Q: The target is a Tsi6 domain-containing protein from Gammaproteobacteria: MTATDRLSLLQYEHLGLDDVAAAEFKVALGELRKLALGDRYEHHAALHLGDIAEAENRQQLDQTKNWGIGFLQGLTCAQTLTEEQVRALRGVFQAAAKRSLARMPG

The starting design is an 89-residue minibinder: MSRRRRREKEDILYDIVRQALKEALKDSRNGKIAELAGVLLGLIASGKVTEEAVEELKEQFKSAPTEDSPAILEMVEPIIKAFLRVLRQ

The predicted pose of the binder on its target:
């Protein structure tokens, strides 16, 4: 990870996420980094994971989930990642959305 | 153009388009429009945004059952076209 990418991720962590959302983002970021996709994909995917963690209600969560679904479709169409990599990334996004949903009121 | 410099320009485009889409969609409840916005971002992240891909996305936006689609394209398309022009130089 380049210093620029690391700084961007750290700045995102400080951008007003409450303590629970920040903890969920750090878990998701750890899962993302284990995929070793490279700095470009890791940076962009991390922004989507932050949006999912930042969601305050089900409408916002559904919106950020759909952005993520589309992002994965765009990566699939471009064929720059393997099917295994895209599937693993989808799992990281799905887990993040599940954590965020569980945090939400009713 | 070197791969690093091209990647840097593509990352700048990604950030500009993402911020424009977040503002345009902040009050939207249309999941399909959000999904199409995501597809655009995924293409930019992969380095595969082209005029042909933009035209294809425009057709998909037209088929979405919402009045939001033209405004989003009007905001984002000129940015992408200017970017593609710079890459050709």
């Amino acid at each position: 990870m380049t210093a620029t990418d690391r700084l961007s991720l750290l700045q995102y962590e400080h951008l007003g996420l409450d303590d629970v959302a920040a903890a969920e983002f750090k878990v998701a970021l750890g899962e993302l980094r284990k995929l070793a996709l490279g700095d470009r994909y890791e940076h962009h995917a991390a922004l989507h994971l932050g949006d999912i963690a930042e969601a305050e209600n089900r409408q916002q969560l559904d919106q950020t989930k759909n952005w993520g679904i589309g992002f994965l479709q765009g990566l699939t169409c471009a064929q720059t990642l393997t099917e295994e990599q895209v599937r693993a990334l989808r799992g990281v996004f799905q887990a993040a959305a599940k954590r965020s949903l569980a945090r939400m009121p009713g | 153009m070197s791969r690093r410099r091209r990647r840097e320009k593509e990352d700048i485009l990604y950030d500009i388009v993402r911020q424009a889409l977040k503002e345009a969609l902040k009050d939207s409840r249309n999941g399909k429009i959000a999904e199409l916005a995501g597809v655009l971002l995924g293409l930019i992240a992969s380095g595969k945004v082209t005029e042909e891909a933009v035209e294809e996305l425009k057709e998909q936006f037209k088929s979405a059952p919402t009045e939001d689609s033209p405004a989003i394209l009007e905001m984002v398309e000129p940015i992408i076209k200017a970017f593609l022009r710079v890459l050709r130089q």

How does it sit?

A: Its first helix runs along target Arg40, His44, Leu47, Asp51 and Trp67, and its second crosses the target helix bearing Trp67, Gly70 and Phe71. All structures and outcomes here come from comparing computed predictions, not from measurement.

Q: Would one expect L41A/G42E to bind less well than the start?

A: Yes, far weaker binding is predicted, with no reliable placement of the binder. Ala41 shortens a leucine that rests on target Trp67, while Glu42 puts bulk and charge near target Phe71, Gly74 and Leu75. Either could be responsible.

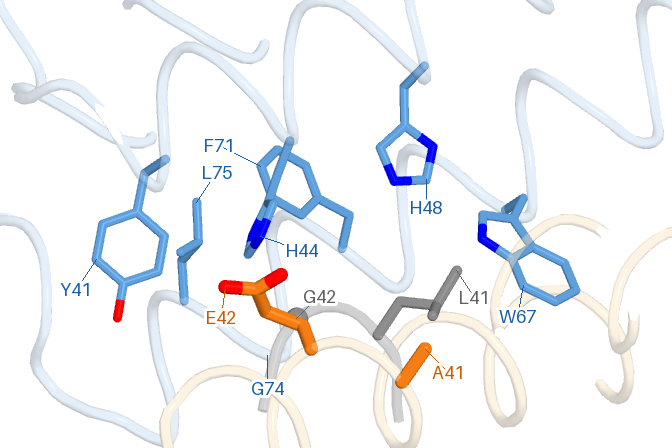
L41A/G42E near target Trp67, Phe71 and Leu75, with old side chains gray, new ones orange and target residues blue. Dashes in these pictures mark polar contacts in a single prediction; a bond that most other predictions lack is treated as absent in the text.

Q: How would you characterise R18K/G47V?

A: Predicted binding is impaired. Lys18 keeps the salt bridge to target Asp51 and adds contact with target Trp67, while Val47, like the glycine, only grazes target Arg40. These contacts don't explain the decline.

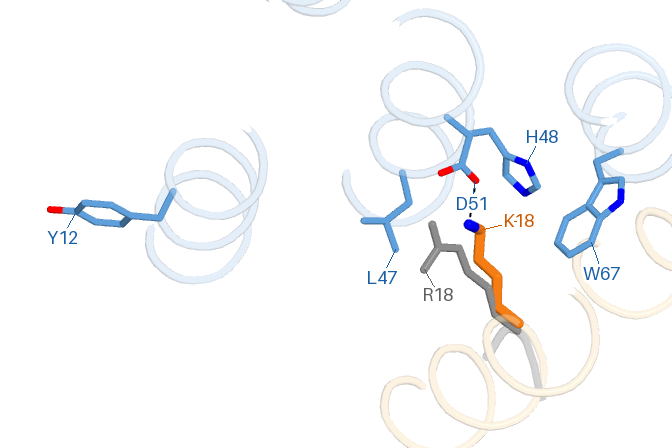
R18K beside target Leu47, Asp51 and Trp67.

Q: Does A34I/V39A/Q60M cost any binding?

A: No, it gains predicted binding and becomes the current lead. Ile34 reaches beyond alanine's partner, target Asn66, to Gln63 and Trp67, plausibly burying more of the ring. Ala39 keeps the backbone hydrogen bond to target Gly70, and Met60 makes no lasting contact.

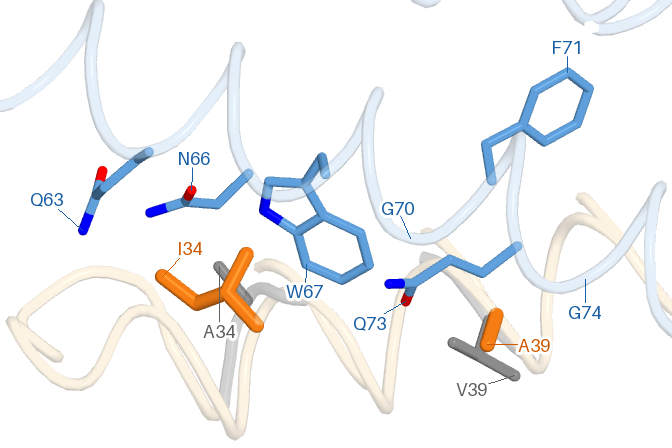
A34I/V39A with target Gln63, Asn66, Trp67 and Gly70.

Q: Does R29Q/G38H/L41E improve binding?

A: No, predicted binding is far worse, with no dependable arrangement. Gly38 meets the backbone of target Phe71, probably leaving no room for histidine, and Glu41 puts charge where leucine covers target Trp67. Binder Arg29 has little contact to lose.

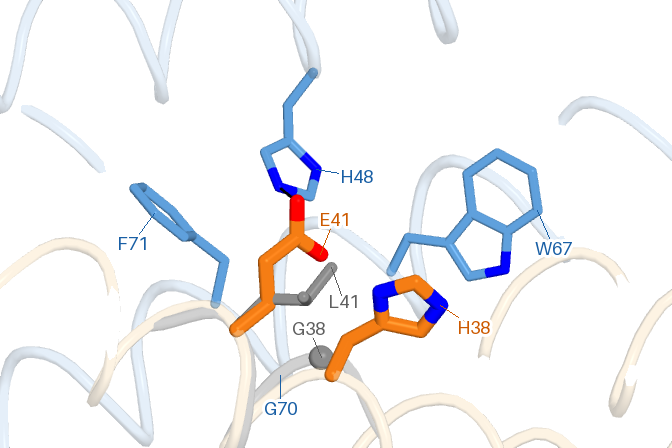
G38H/L41E near target Trp67, Gly70 and Phe71.

Q: Should we anticipate weaker binding from S28Y/E35D/G47S?

A: Yes, much weaker binding is expected. Tyr28 loses a backbone hydrogen bond to target Gln63, and the shorter Asp35 scarcely reaches target Asn66 and Ile69. A new hydrogen bond from Ser47 to target Arg40 apparently cannot compensate.

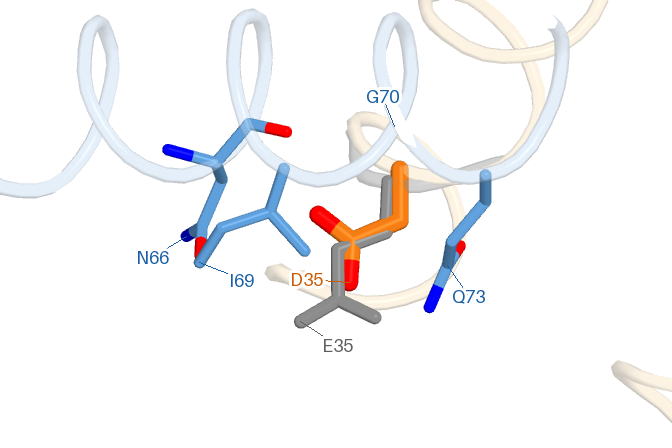
E35D facing target Asn66, Ile69 and Gln73.

Q: What is the outcome of E35R/E56R?

A: Predicted binding improves, making this mutant the current lead. Arg35 adds a hydrogen bond to target Asn66 and contact with target Gly70. Unlike the glutamate, Arg56 reaches target Gln79 and the backbone of target Cys77. Binder Leu57 and Met60 also engage, so recruiting the third helix may contribute.

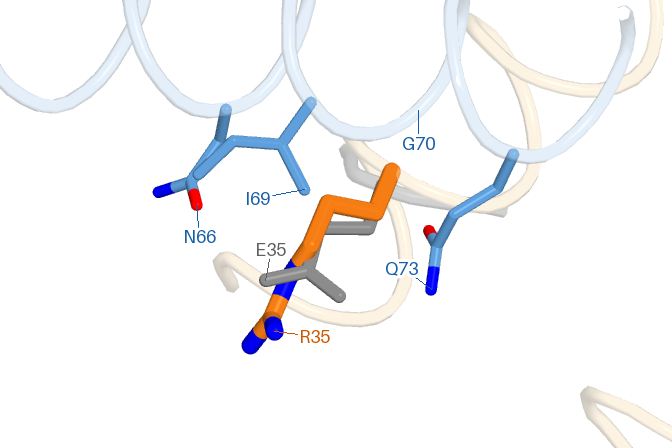
E35R alongside target Asn66, Ile69 and Gly70.

Q: Is there a cost to L25Y/L43Y?

A: Yes, predicted binding drops. Tyr25 gives up leucine's packing against target Trp67. Tyr43 adds contact with target Cys77, but binder Arg56 loses its hold there, suggesting competition for space.

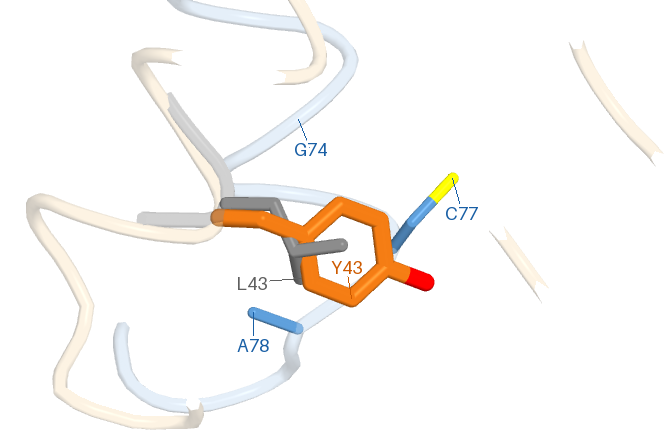
L43Y by target Gly74, Cys77 and Ala78.

Q: Does R29K/A45G/K48N strengthen binding?

A: Yes, in the prediction, and it becomes the current lead. Lys29 touches target Gln59 without arginine's hydrogen bond, Asn48 stays against target Thr80, and Gly45 sheds packing with target His44 and Phe71. Binder Ser46 gains a backbone hydrogen bond to target Tyr41, perhaps through a closer fit, though no single edit can be credited.

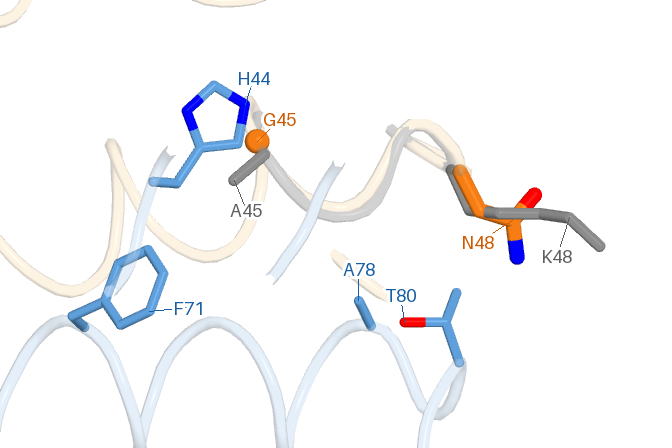
A45G/K48N with target His44, Phe71 and Thr80.

Q: Would K26R/R35Y/L43Y be expected to trail the current lead?

A: Yes, far weaker binding is predicted. Arg26 loses the backbone hydrogen bond to target Gln63, and Tyr35 trades target Asn66 for Gln73. Tyr43 again meets target Cys77 while binder Arg56 disengages, reinforcing the suspicion of crowding.

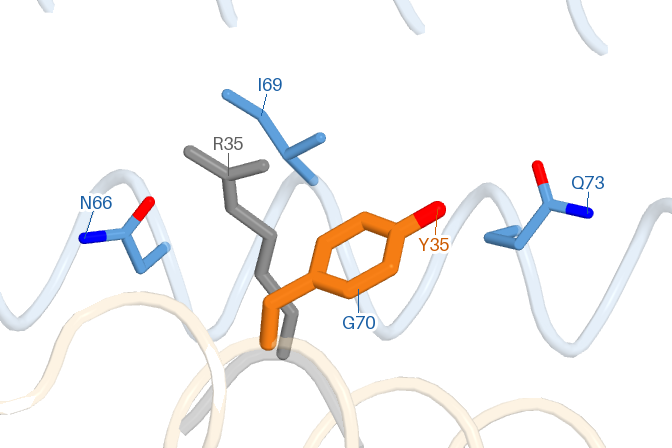
R35Y near target Asn66, Ile69 and Gln73.

Q: How does R18L/A37G fare?

A: Predicted binding is about unchanged, so the current lead stays. Leu18 forfeits the salt bridge to target Asp51, and Gly37 mostly leaves target Trp67. Both contacts seem dispensable here.

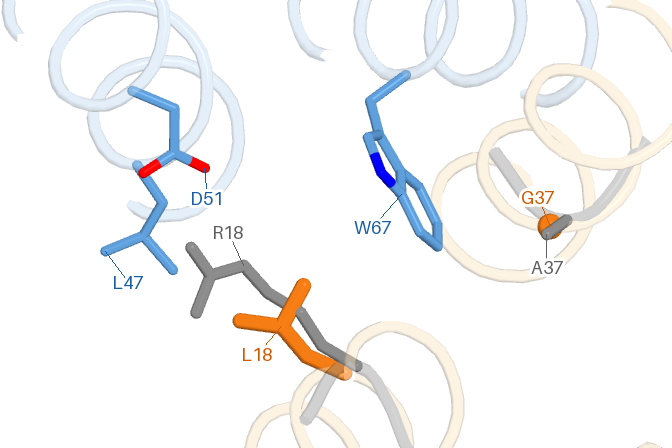
R18L/A37G with target Leu47, Asp51 and Trp67.

Q: Does L21W/R56Q sacrifice any binding?

A: Yes, modelled binding weakens. Trp21 lies against target Trp67 as leucine does. Gln56 still touches target Cys77 but loses the hydrogen bond and the contact with target Gln79, possibly for lack of reach.

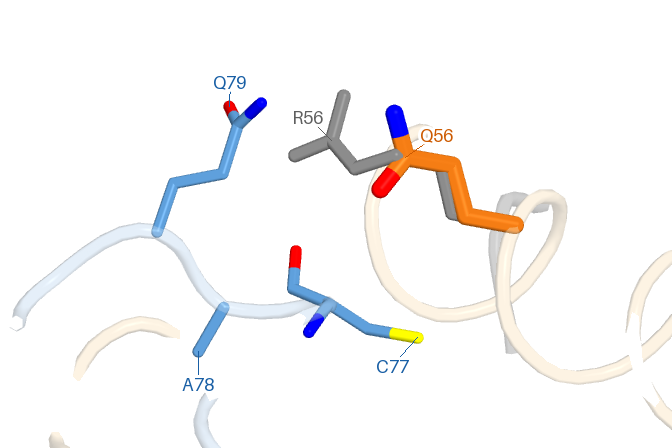
R56Q beside target Cys77, Ala78 and Gln79.

Q: Is binding better with Y14L/L21M/A53V?

A: No, it is predicted to be far worse. Leu14 still meets target His44, Met21 still meets target Trp67, and Val53 settles against target Cys77 and Ala78. Losing the aromatic ring, or binder Ser46's bond to target Tyr41, may matter, but the contacts don't explain so large a fall.

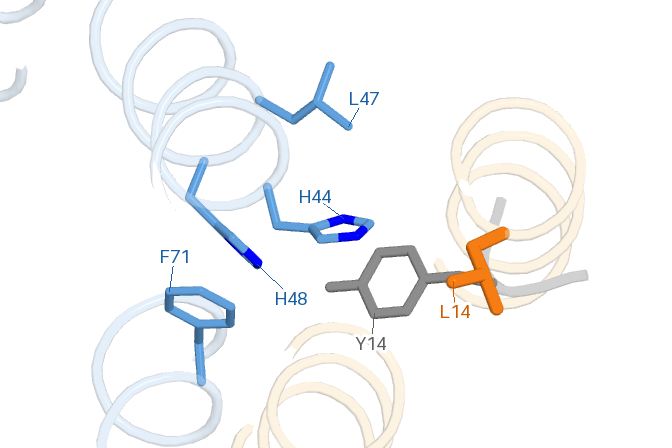
Y14L among target His44, Leu47, His48 and Phe71.

Q: Would you anticipate L21Y/I34T binding less well?

A: Yes, weaker binding is expected. Tyr21 stays on target Trp67, but the smaller, more polar Thr34 loses target Gln63, as does binder Ser28. That fits a preference for hydrophobic bulk at 34, without clearing Tyr21.

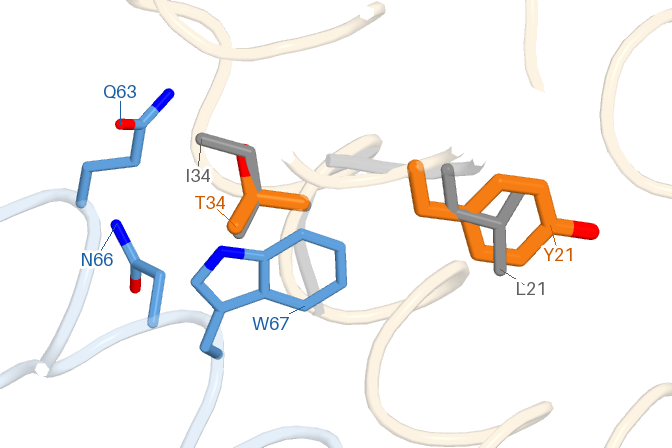
L21Y/I34T around target Gln63, Asn66 and Trp67.

Q: What happens to binding with R7D/D11K?

A: It is predicted to improve, and this mutant becomes the current lead. Asp7 replaces a like-charge encounter with a salt bridge to target Arg40. Where aspartate only brushes target His44, Lys11 pairs with target Asp39 and rests on target His43. Binder Tyr14 also regains its hydrogen bond to target His48. Better charge matching is the likely reason.

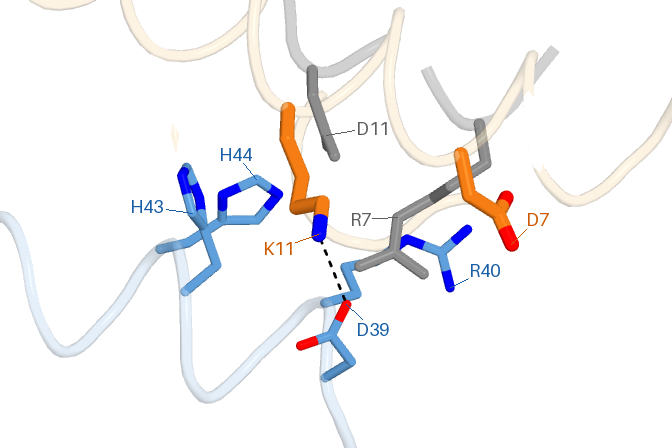
R7D/D11K facing target Asp39, Arg40 and His43.

Q: Does A37G/L43I cost anything?

A: No, predicted binding roughly holds, and the current lead stays. Gly37 again loosens contact with target Trp67, while Ile43 exchanges target Ala78 for Gly74 and Cys77, apparently an even trade overall.

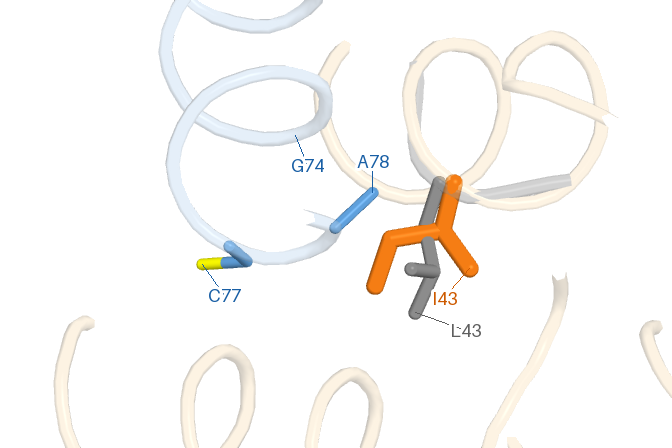
L43I near target Gly74, Cys77 and Ala78.

Q: Does K29E/L43F improve binding?

A: No, predicted binding worsens. Glu29 gains contact with target Gln59 and Phe43 with target Gly74, while binder Arg35 slips off target Gly70. The cause is unclear from these contacts.

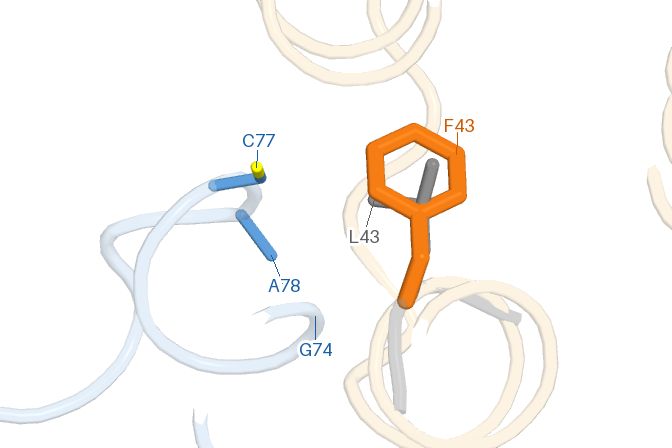
L43F beside target Gly74, Cys77 and Ala78.

Q: Which design is best overall?

A: The one combining A34I/V39A/Q60M, E35R/E56R, R29K/A45G/K48N and R7D/D11K, with a confidently modelled interface and far better predicted binding than the start: MSRRRRDEKEKILYDIVRQALKEALKDSKNGKIIRLAGALLGLIGSGNVTEEAVERLKEMFKSAPTEDSPAILEMVEPIIKAFLRVLRQ

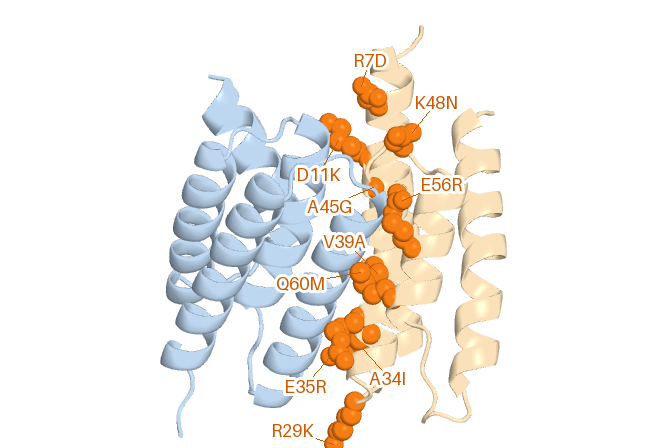
The final complex, with the target pale blue, the binder pale orange and changed side chains as orange spheres.

Q: What does this target want from a binder?

A: The predictions favor hydrophobic cover for target Trp67 from binder Leu21, Leu25, Ile34 and Leu41, with small Gly38 and Ala39 where the backbones meet. On the first helix, they favor acids at 7 and 10 facing target Arg40, lysine at 11 facing target Asp39, and tyrosine at 14 by target His44 and His48. Long arginines at 35 and 56 supply hydrogen bonds to target Asn66 and Cys77.

They disfavor bulk or charge at binder 38 and 42, a small or acidic residue at 41, aromatics at 21 and 43, and shorter side chains at 14, 35 and 56. Because every mutant combines edits, each of these preferences remains an inference.